Designing an antibody against CyaY

The target was the bacterial iron donor protein CyaY: MDDAEFDHVARDELRNLEDAFEGIDPDEVEVSTSDGVLRLDLRDGTRIVINSHRAARQIWMAAVASAWHFDPAGEGVWRAPKTGEELRPTLQRLLQERIGLALSL

The starting binder was an antibody Fv: VH: QVQLVQSGAEVKKPGSSVKVSCKASGYTFTSHRIHWVRQAPGQGLEWMGVINPSFGSADYNQRFKGRVTITADESTSTAYMELSSLRSEDTAVYYCARRDLVLKAFAYWGQGTLVTVSS VL: DIVMTQTPLSLSVTPGQPASISCRSSRSVLATDGIYLLHWYLQKPGQSPQLLIYKASNRFIGVPDRFSGSGSGTDFTLKISRVEAEDVGVYYCSQLLRTPRTFGQGTKLEIK

This is the structural model for those sequences.
Amino acid sequence: MDDAEFDHVARDELRNLEDAFEGIDPDEVEVSTSDGVLRLDLRDGTRIVINSHRAARQIWMAAVASAWHFDPAGEGVWRAPKTGEELRPTLQRLLQERIGLALSL
Amino acid sequence: QVQLVQSGAEVKKPGSSVKVSCKASGYTFTSHRIHWVRQAPGQGLEWMGVINPSFGSADYNQRFKGRVTITADESTSTAYMELSSLRSEDTAVYYCARRDLVLKAFAYWGQGTLVTVSS
Amino acid sequence: DIVMTQTPLSLSVTPGQPASISCRSSRSVLATDGIYLLHWYLQKPGQSPQLLIYKASNRFIGVPDRFSGSGSGTDFTLKISRVEAEDVGVYYCSQLLRTPRTFGQGTKLEIK
């Protein structure tokens, strides 16, 4: 879809991700949002940054030495074209691996 | 074995600023957040903010927005809380505190730093 | 902000008698892992706060078994089965689930 539709679906996803941490101890994951960038500061020193990129029509996530570029795949799914990885399962895996946090997204 | 040792008492004039230090020992400084809590005379405890020493990133109680800055110096294992534009209402004992990872509660407290703001 | 409301704000207790302090939160303090991030502290005269009860009901090491914590939802209670002279001070509950982290106003316990 056009830029306006992309912005809407991307902002909704970032808000949904932010809301998912509502019941998480902020000393396990400190969540902040600034200028459309969602930032997760994990207790082990890992920072996960998630933002939208309009020109690419993607949501980007960076953590440790890795980065993911997710395309909108319909029905709230965001998928990396190179690996087939999906945003929410990938984020769940990172949280589990880094700090043992089981979060259902 | 975990110890938090704070700087000494201060007397300040209204409109000035104060910077209180909290030196941590007995653990890996960057593996735990440091929180700041104040207590005005005869009053309760008020949370001011927290720093993650790994990032140097801080989060604040909005009541202090624009007046409080929390920082950390990894090389000296020391956290700092700076409060600017002091008012007489800022007269308080300022504590640093650390949570225990398992207990999730403030198990470790500094001895407190009295800051007196008077004209 | 989650408001933590303690009642009573002051207690005067005869030694050997029980005491009970209520803490009510304006919102849930239950983390997604099923743990209440609700803790109790005692501040004895002239001292820093010290941890008494963590996660609503667990005594910190060295805390006498006459102290107990209970509660669920938004209603929590600290009980002292038999008050002793060393229990004098101000008791605070806290929630550490949401920013800003907040404390109750405190309950001052005195011996009568």
């Amino acid at each position: 879809m056009d830029d306006a539709e992309f912005d809407h679906v991307a902002r909704d996803e970032l808000r949904n991700l932010e809301d998912a941490f509502e019941g998480i101890d902020p000393d396990e994951v400190e969540v902040s949002t600034s200028d459309g960038v969602l930032r997760l500061d994990l207790r082990d020193g890992t920072r996960i940054v998630i933002n939208s990129h309009r020109a690419a029509r993607q949501i980007w996530m960076a953590a440790v030495a890795s980065a993911w570029h997710f395309d909108p795949a319909g029905e709230g799914v965001w998928r990396a074209p190179k690996t087939g990885e999906e945003l929410r399962p990938t984020l769940q895996r990172l949280l589990q691996e880094r700090i043992g946090l089981a979060l259902s997204l | 074995q975990v110890q938090l040792v704070q700087s000494g008492a201060e007397v300040k004039k209204p409109g000035s600023s104060v910077k209180v230090s909290c030196k941590a020992s007995g653990y890996t400084f960057t593996s735990h957040r440091i929180h700041w809590v104040r207590q005005a005379p005869g009053q309760g405890l008020e949370w001011m903010g927290v720093i993650n020493p790994s990032f140097g990133s801080a989060d604040y109680n909005q009541r202090f927005k624009g007046r409080v800055t929390i920082t950390a110096d990894e090389s000296t294992s020391t956290a700092y809380m700076e409060l600017s534009s002091l008012r007489s209402e800022d007269t308080a004992v300022y504590y640093c505190a650390r949570r225990d990872l398992v207990l999730k509660a403030f198990a470790y407290w500094g001895q407190g730093t009295l800051v007196t703001v008077s004209s | 902000d989650i408001v933590m409301t303690q009642t009573p704000l002051s207690l005067s207790v005869t030694p050997g008698q029980p005491a009970s302090i209520s803490c009510r939160s304006s919102r849930s303090v239950l983390a997604t892992d099923g743990i209440y991030l609700l803790h109790w502290y005692l501040q004895k005269p002239g001292q820093s706060p010290q941890l008494l009860i963590y996660k609503a009901s667990n005594r910190f090491i060295g805390v006498p078994d006459r102290f107990s914590g209970s509660g669920s939802g938004t209603d929590f209670t600290l009980k002292i089965s038999r008050v002793e002279a060393e229990d004098v001070g101000v008791y605070y509950c806290s929630q550490l689930l949401r920013t800003p982290r907040t404390f109750g106003q405190g309950t001052k316990l005195e011996i009568k």

Numbering is sequential along each chain, and antibody residues are labelled VH or VL. The site on CyaY was strongly acidic. One part ran from helical Glu22 through a loop bearing Asp25, Asp27 and Glu28 into a strand bearing Glu30. The other ran from Asp41 through a turn to Arg47.

Binding was never measured, so all structures and outcomes here are computed predictions. Each design was made from the best one so far, called the parent.

Design 1. Asparagine was put in place of VL Arg101, which lay against target Pro26 and formed a salt bridge with target Asp27. The substitution was a large predicted loss for binding and was dropped. The variant could not be placed reliably on CyaY, perhaps because a short, neutral amide could not replace the charge pairing.

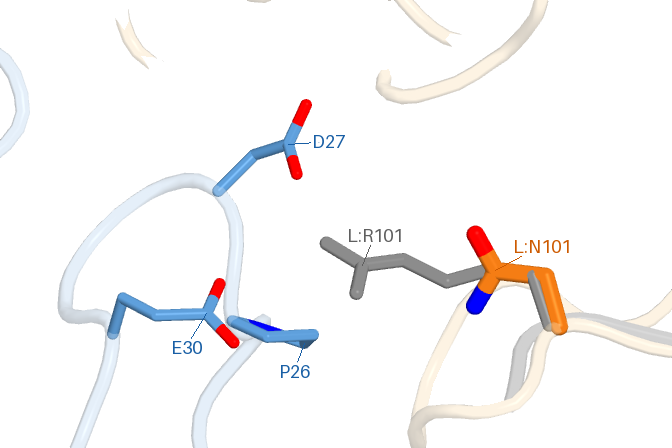
Asparagine (orange) in place of VL Arg101 (gray), overlaid on the parent's pose, with target Pro26, Asp27 and Glu30 (blue). Only one of the repeated predictions is pictured each time, with dashes for its possible hydrogen bonds; the text counts only contacts that most of the models share.

Design 2. Phenylalanine went in place of VH Leu101, which rested on target Arg43, and alanine in place of VL Leu97, which rested on target Gly23. Modelling suggested that the pair hindered recognition, so the parent stayed. No dependable complex emerged, and neither substitution could be blamed alone.

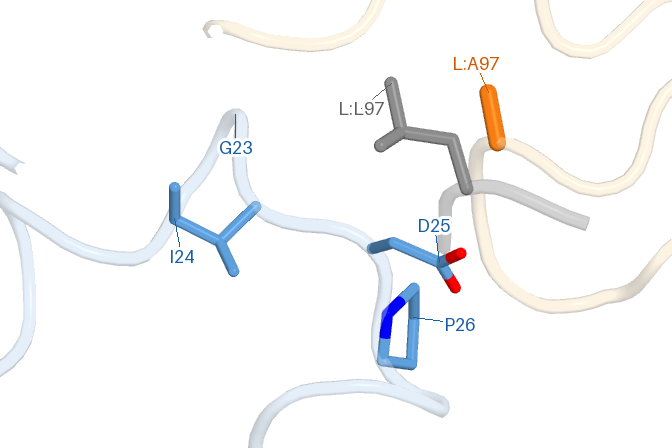
Alanine in place of VL Leu97, with target Gly23 through Pro26.

Design 3. Arginine was tried in place of VL Leu97, the neighbour of target Gly23. Binding was expected to be far weaker than the parent's, and leucine was retained. The binding geometry was uncertain, but a long, charged side chain may have fitted poorly against the target's backbone, despite the acidic surroundings.

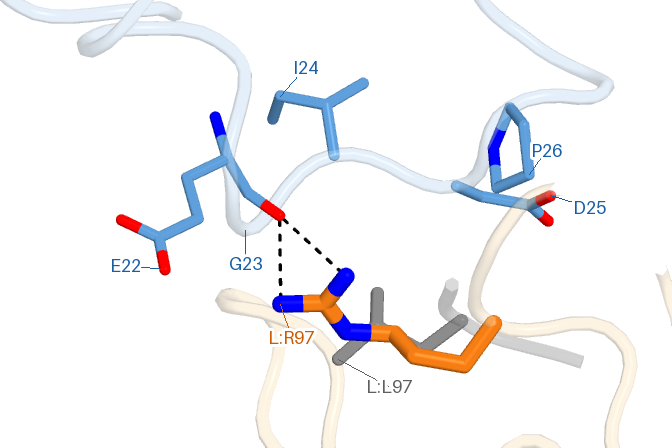
Arginine in place of VL Leu97, with target Glu22 through Pro26.

Design 4. Leucine went in place of VH Phe55, whose ring touched target Asp41, Gly45, Thr46 and Arg47. This variant was predicted to bind more tightly and became the parent. Leucine touched only target Asp41 and Gly45, suggesting that a smaller side chain suited this turn better than broad aromatic contact.

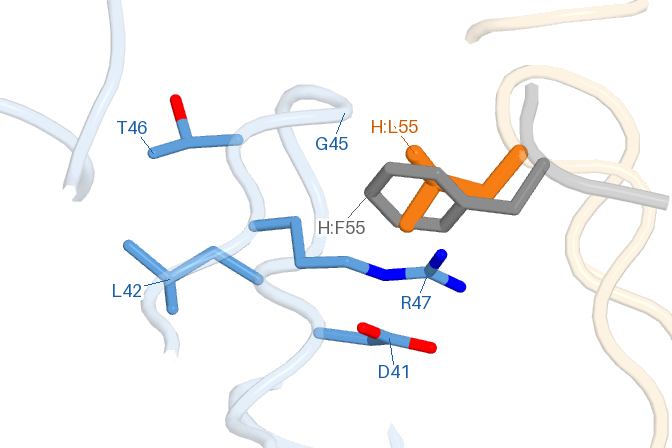
Leucine in place of VH Phe55, with target Asp41, Gly45, Thr46 and Arg47.

Design 5. Phenylalanine returned in place of VH Leu55, which touched target Asp41 and Gly45, alongside glutamate in place of VH Leu101, which grazed target Arg43. The pair was a computed loss for binding and was discarded. Phenylalanine touched only target Gly45, glutamate found no lasting partner, and VH His35 lost its hydrogen bond to target Asp27. Restored bulk, added negative charge near an acidic surface, or both may have been responsible.

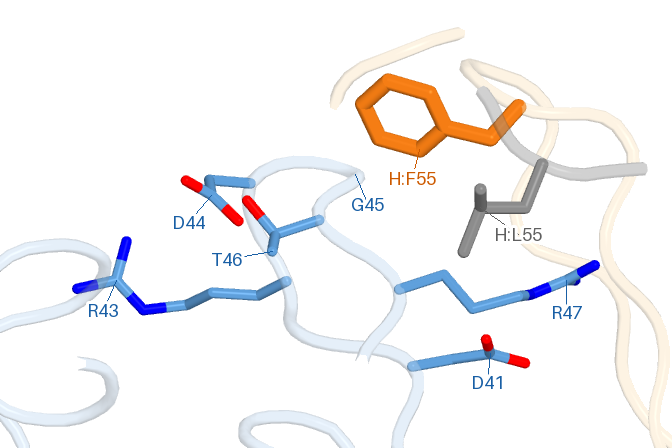
Phenylalanine in place of VH Leu55, with target Asp41 and Arg43 through Arg47.

Design 6. Phenylalanine was put in place of VL Leu37, which lay against target Asp25. The model suggested essentially unchanged recognition, so leucine stayed. The ring met the same aspartate, and its extra surface apparently added little.

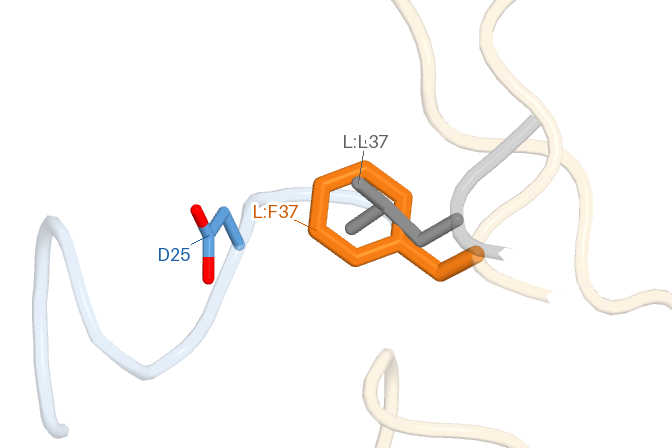
Phenylalanine in place of VL Leu37, with target Asp25.

Design 7. Isoleucine went in place of VH Arg99, which formed salt bridges with target Asp25 and Asp27 and pressed against the latter. Expected binding was far weaker than the parent's, and arginine was kept. No trustworthy arrangement of the complex was found, plausibly because a hydrocarbon side chain could not balance the loop's clustered negative charges.

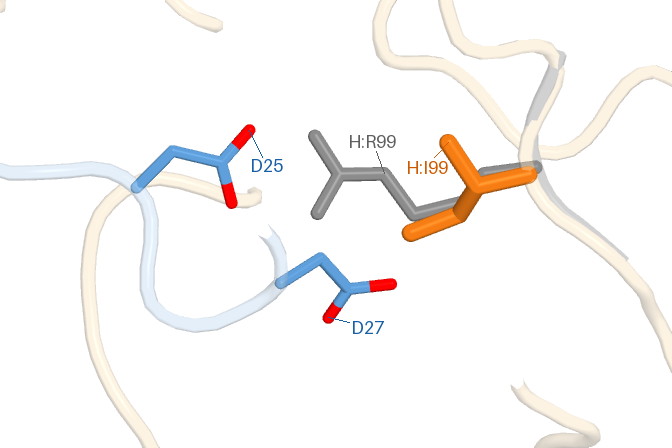
Isoleucine in place of VH Arg99, overlaid on the parent's pose, with target Asp25 and Asp27.

Design 8. Leucine was tried in place of VH Ser57, which hydrogen-bonded to target Asp41. The variant was modelled as binding less tightly than the parent and was set aside. Leucine leaned on target Arg47 instead, and was probably too bulky for this polar spot.

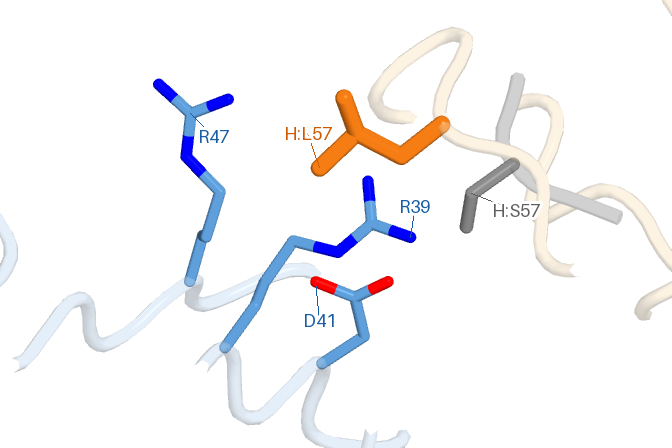
Leucine in place of VH Ser57, with target Arg39, Asp41 and Arg47.

Design 9. Glycine went in place of VH Leu55, which touched target Asp41 and Gly45, and valine in place of VL Leu30, which had no consistent target contact. Together they were a predicted gain for binding, and both were carried forward. Glycine grazed target Arg47, while valine remained unengaged. VH Arg33 gained salt bridges to target Asp27 and Asp41, and VH Asn52 gained a hydrogen bond to the latter. In exchange, VH His35, VH Ser57 and VH Lys104 lost their bonds to target Asp27, Asp41 and Glu28, respectively. Less bulk at VH position 55 may have let the interface resettle, although neither substitution was tested alone.

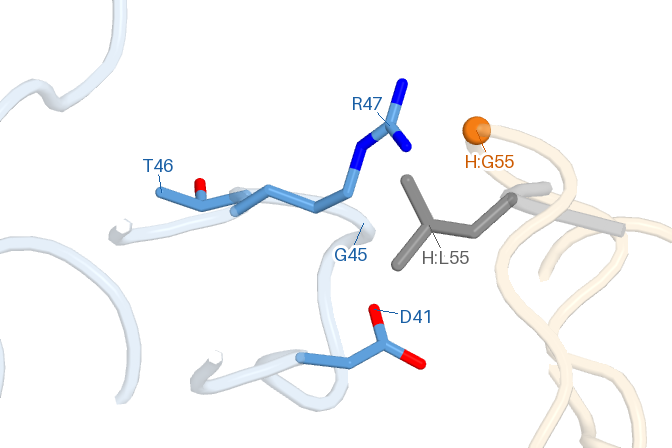
Glycine in place of VH Leu55, with target Asp41, Gly45, Thr46 and Arg47.

Design 10. Valine was put in place of VL Leu37, still against target Asp25. Modelling indicated poorer recognition, and the parent stood. Valine lost that contact, and VH Arg33 traded its salt bridge with target Asp27 for a hydrogen bond to the backbone of target Pro26. Since phenylalanine had been tolerated, valine was probably too short.

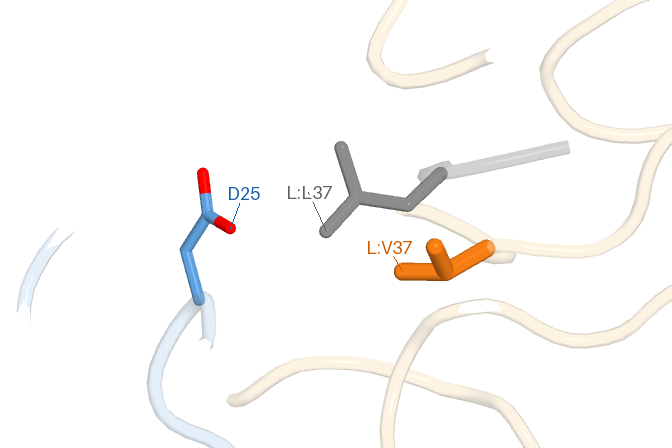
Valine in place of VL Leu37, with target Asp25.

Design 11. Glycine went in place of VH Ser57, which by then rested on target Asp41 and hydrogen-bonded to target Arg47. Binding was expected to be stronger, and this design became the parent. Glycine only brushed those residues, and VH Asn52 stopped packing against target Asp41. The contacts did not explain the gain, though a preference for minimal bulk would also fit the leucine result.

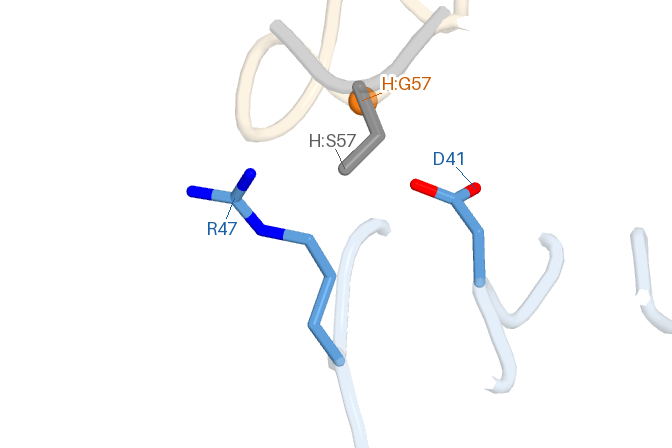
Glycine in place of VH Ser57, with target Asp41 and Arg47.

Design 12. Asparagine was again put in place of VL Arg101, which still touched target Pro26 but now paired with target Glu30. The variant was predicted to bind far less tightly and was dropped. Asparagine made no stable contact, and the interface shifted: among other changes, VH Lys104 replaced VH Arg33 as a salt-bridge partner of target Asp27, and VL Leu37 left target Asp25. Arginine's reach and charge seemed to matter in either parent.

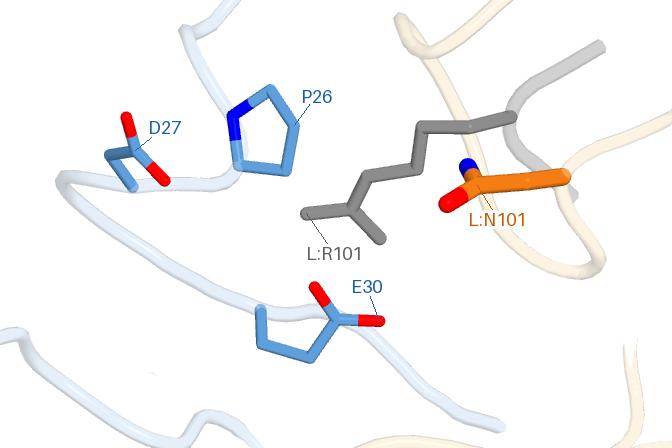
Asparagine in place of VL Arg101, with target Pro26, Asp27 and Glu30.

Design 13. Serine was tried in place of VL Thr99, which hydrogen-bonded to target Glu30. The substitution was computed to be about neutral for binding, so threonine stayed. Serine only skimmed the glutamate, implying that the hydrogen bond contributed little.

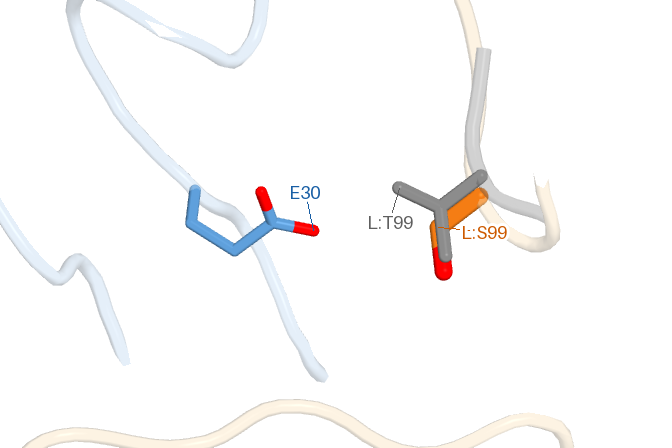
Serine in place of VL Thr99, with target Glu30.

Design 14. Lysine went in place of VH Arg99, which paired with target Asp25 and touched target Asp27, and asparagine in place of VL Arg98, which lay along target Glu22 in a salt bridge. The model suggested that recognition was greatly hindered, and neither was kept. Lysine paired with target Asp27, as did VH Lys104, while asparagine had no firm partner. VH Arg33 lost its bridge to target Asp27, and VL Leu37 left target Asp25. Lysine may have been a poor mimic of arginine's broad, flat tip, but losing the target Glu22 bridge could equally explain the result.

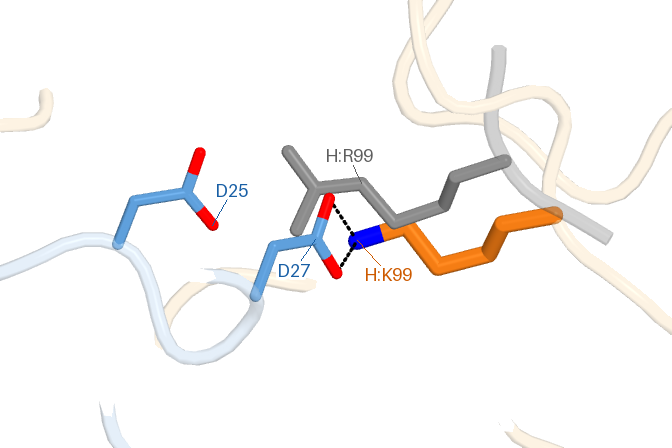
Lysine in place of VH Arg99, with target Asp25 and Asp27.

Design 15. Threonine was put in place of VH Val102, which had no persistent contact with CyaY. Expected binding was on par with the parent's, and valine remained. Threonine was likewise unengaged, which probably explained why this similarly shaped residue made little difference.

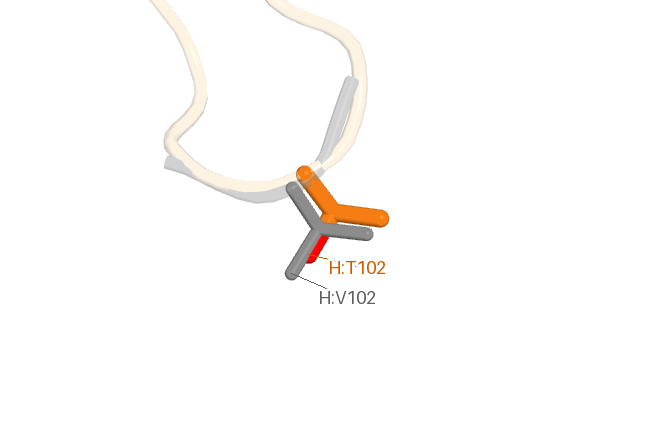
Threonine in place of VH Val102, with no target residue near enough to show.

Design 16. Leucine went in place of VH Arg99, which paired with target Asp25 and touched target Asp27, and glutamine in place of VL Thr32, which held target Gly23 through packing and a backbone-to-backbone hydrogen bond. The variant was predicted to bind far less tightly and was discarded. Leucine still touched target Asp27 but formed no salt bridge. Glutamine kept the backbone bond and leaned on target Ile24. New contacts from VH Asn52 to target Asp41 and VH Lys104 to target Glu28 did not compensate. The isoleucine result pointed to the missing arginine, though glutamine may have contributed.

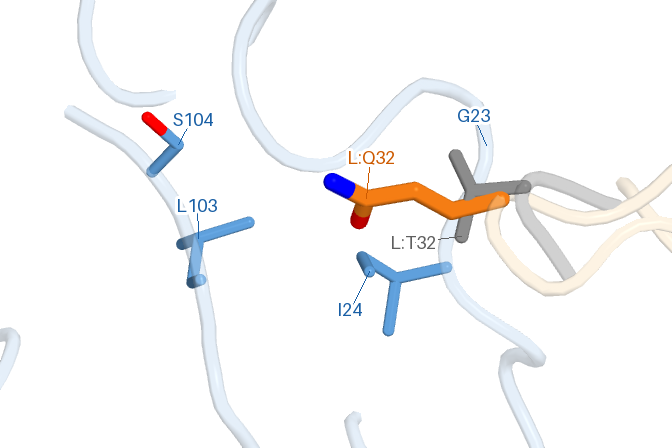
Glutamine in place of VL Thr32, with target Gly23, Ile24, Leu103 and Ser104.

The best overall was design 11: VH: QVQLVQSGAEVKKPGSSVKVSCKASGYTFTSHRIHWVRQAPGQGLEWMGVINPSGGGADYNQRFKGRVTITADESTSTAYMELSSLRSEDTAVYYCARRDLVLKAFAYWGQGTLVTVSS VL: DIVMTQTPLSLSVTPGQPASISCRSSRSVVATDGIYLLHWYLQKPGQSPQLLIYKASNRFIGVPDRFSGSGSGTDFTLKISRVEAEDVGVYYCSQLLRTPRTFGQGTKLEIK

It carried glycine in place of both VH Phe55 and VH Ser57, and valine in place of VL Leu30. Its interface was modelled with confidence, and its predicted binding was far better than the starting antibody's.

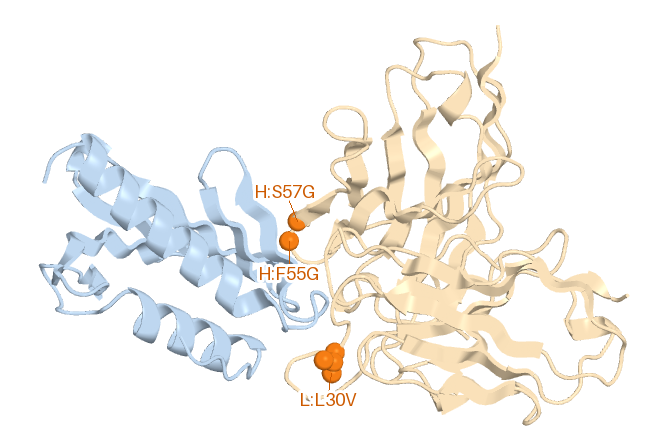
The final complex, with CyaY in pale blue, the antibody in pale orange and the substituted positions as orange spheres.

The predictions favored well-placed arginines facing CyaY's acids: VH Arg33 at target Asp27 and Asp41, VH Arg99 at target Asp25, VL Arg101 at target Glu30, and VL Arg98 at target Glu22. The evidence was clearest for VH Arg99 and VL Arg101, each replaced alone. Around these, the preferred interface kept leucine at VL position 97, the backbone bond from VL Thr32 to target Gly23, and enough reach at VL position 37, from leucine or phenylalanine, to meet target Asp25. Opposite target Asp41 and Arg47, it had glycine at VH positions 55 and 57. The predictions argued against bulk at those positions, shortening VL Leu37, putting arginine at VL position 97, and trading the central arginines for neutral residues.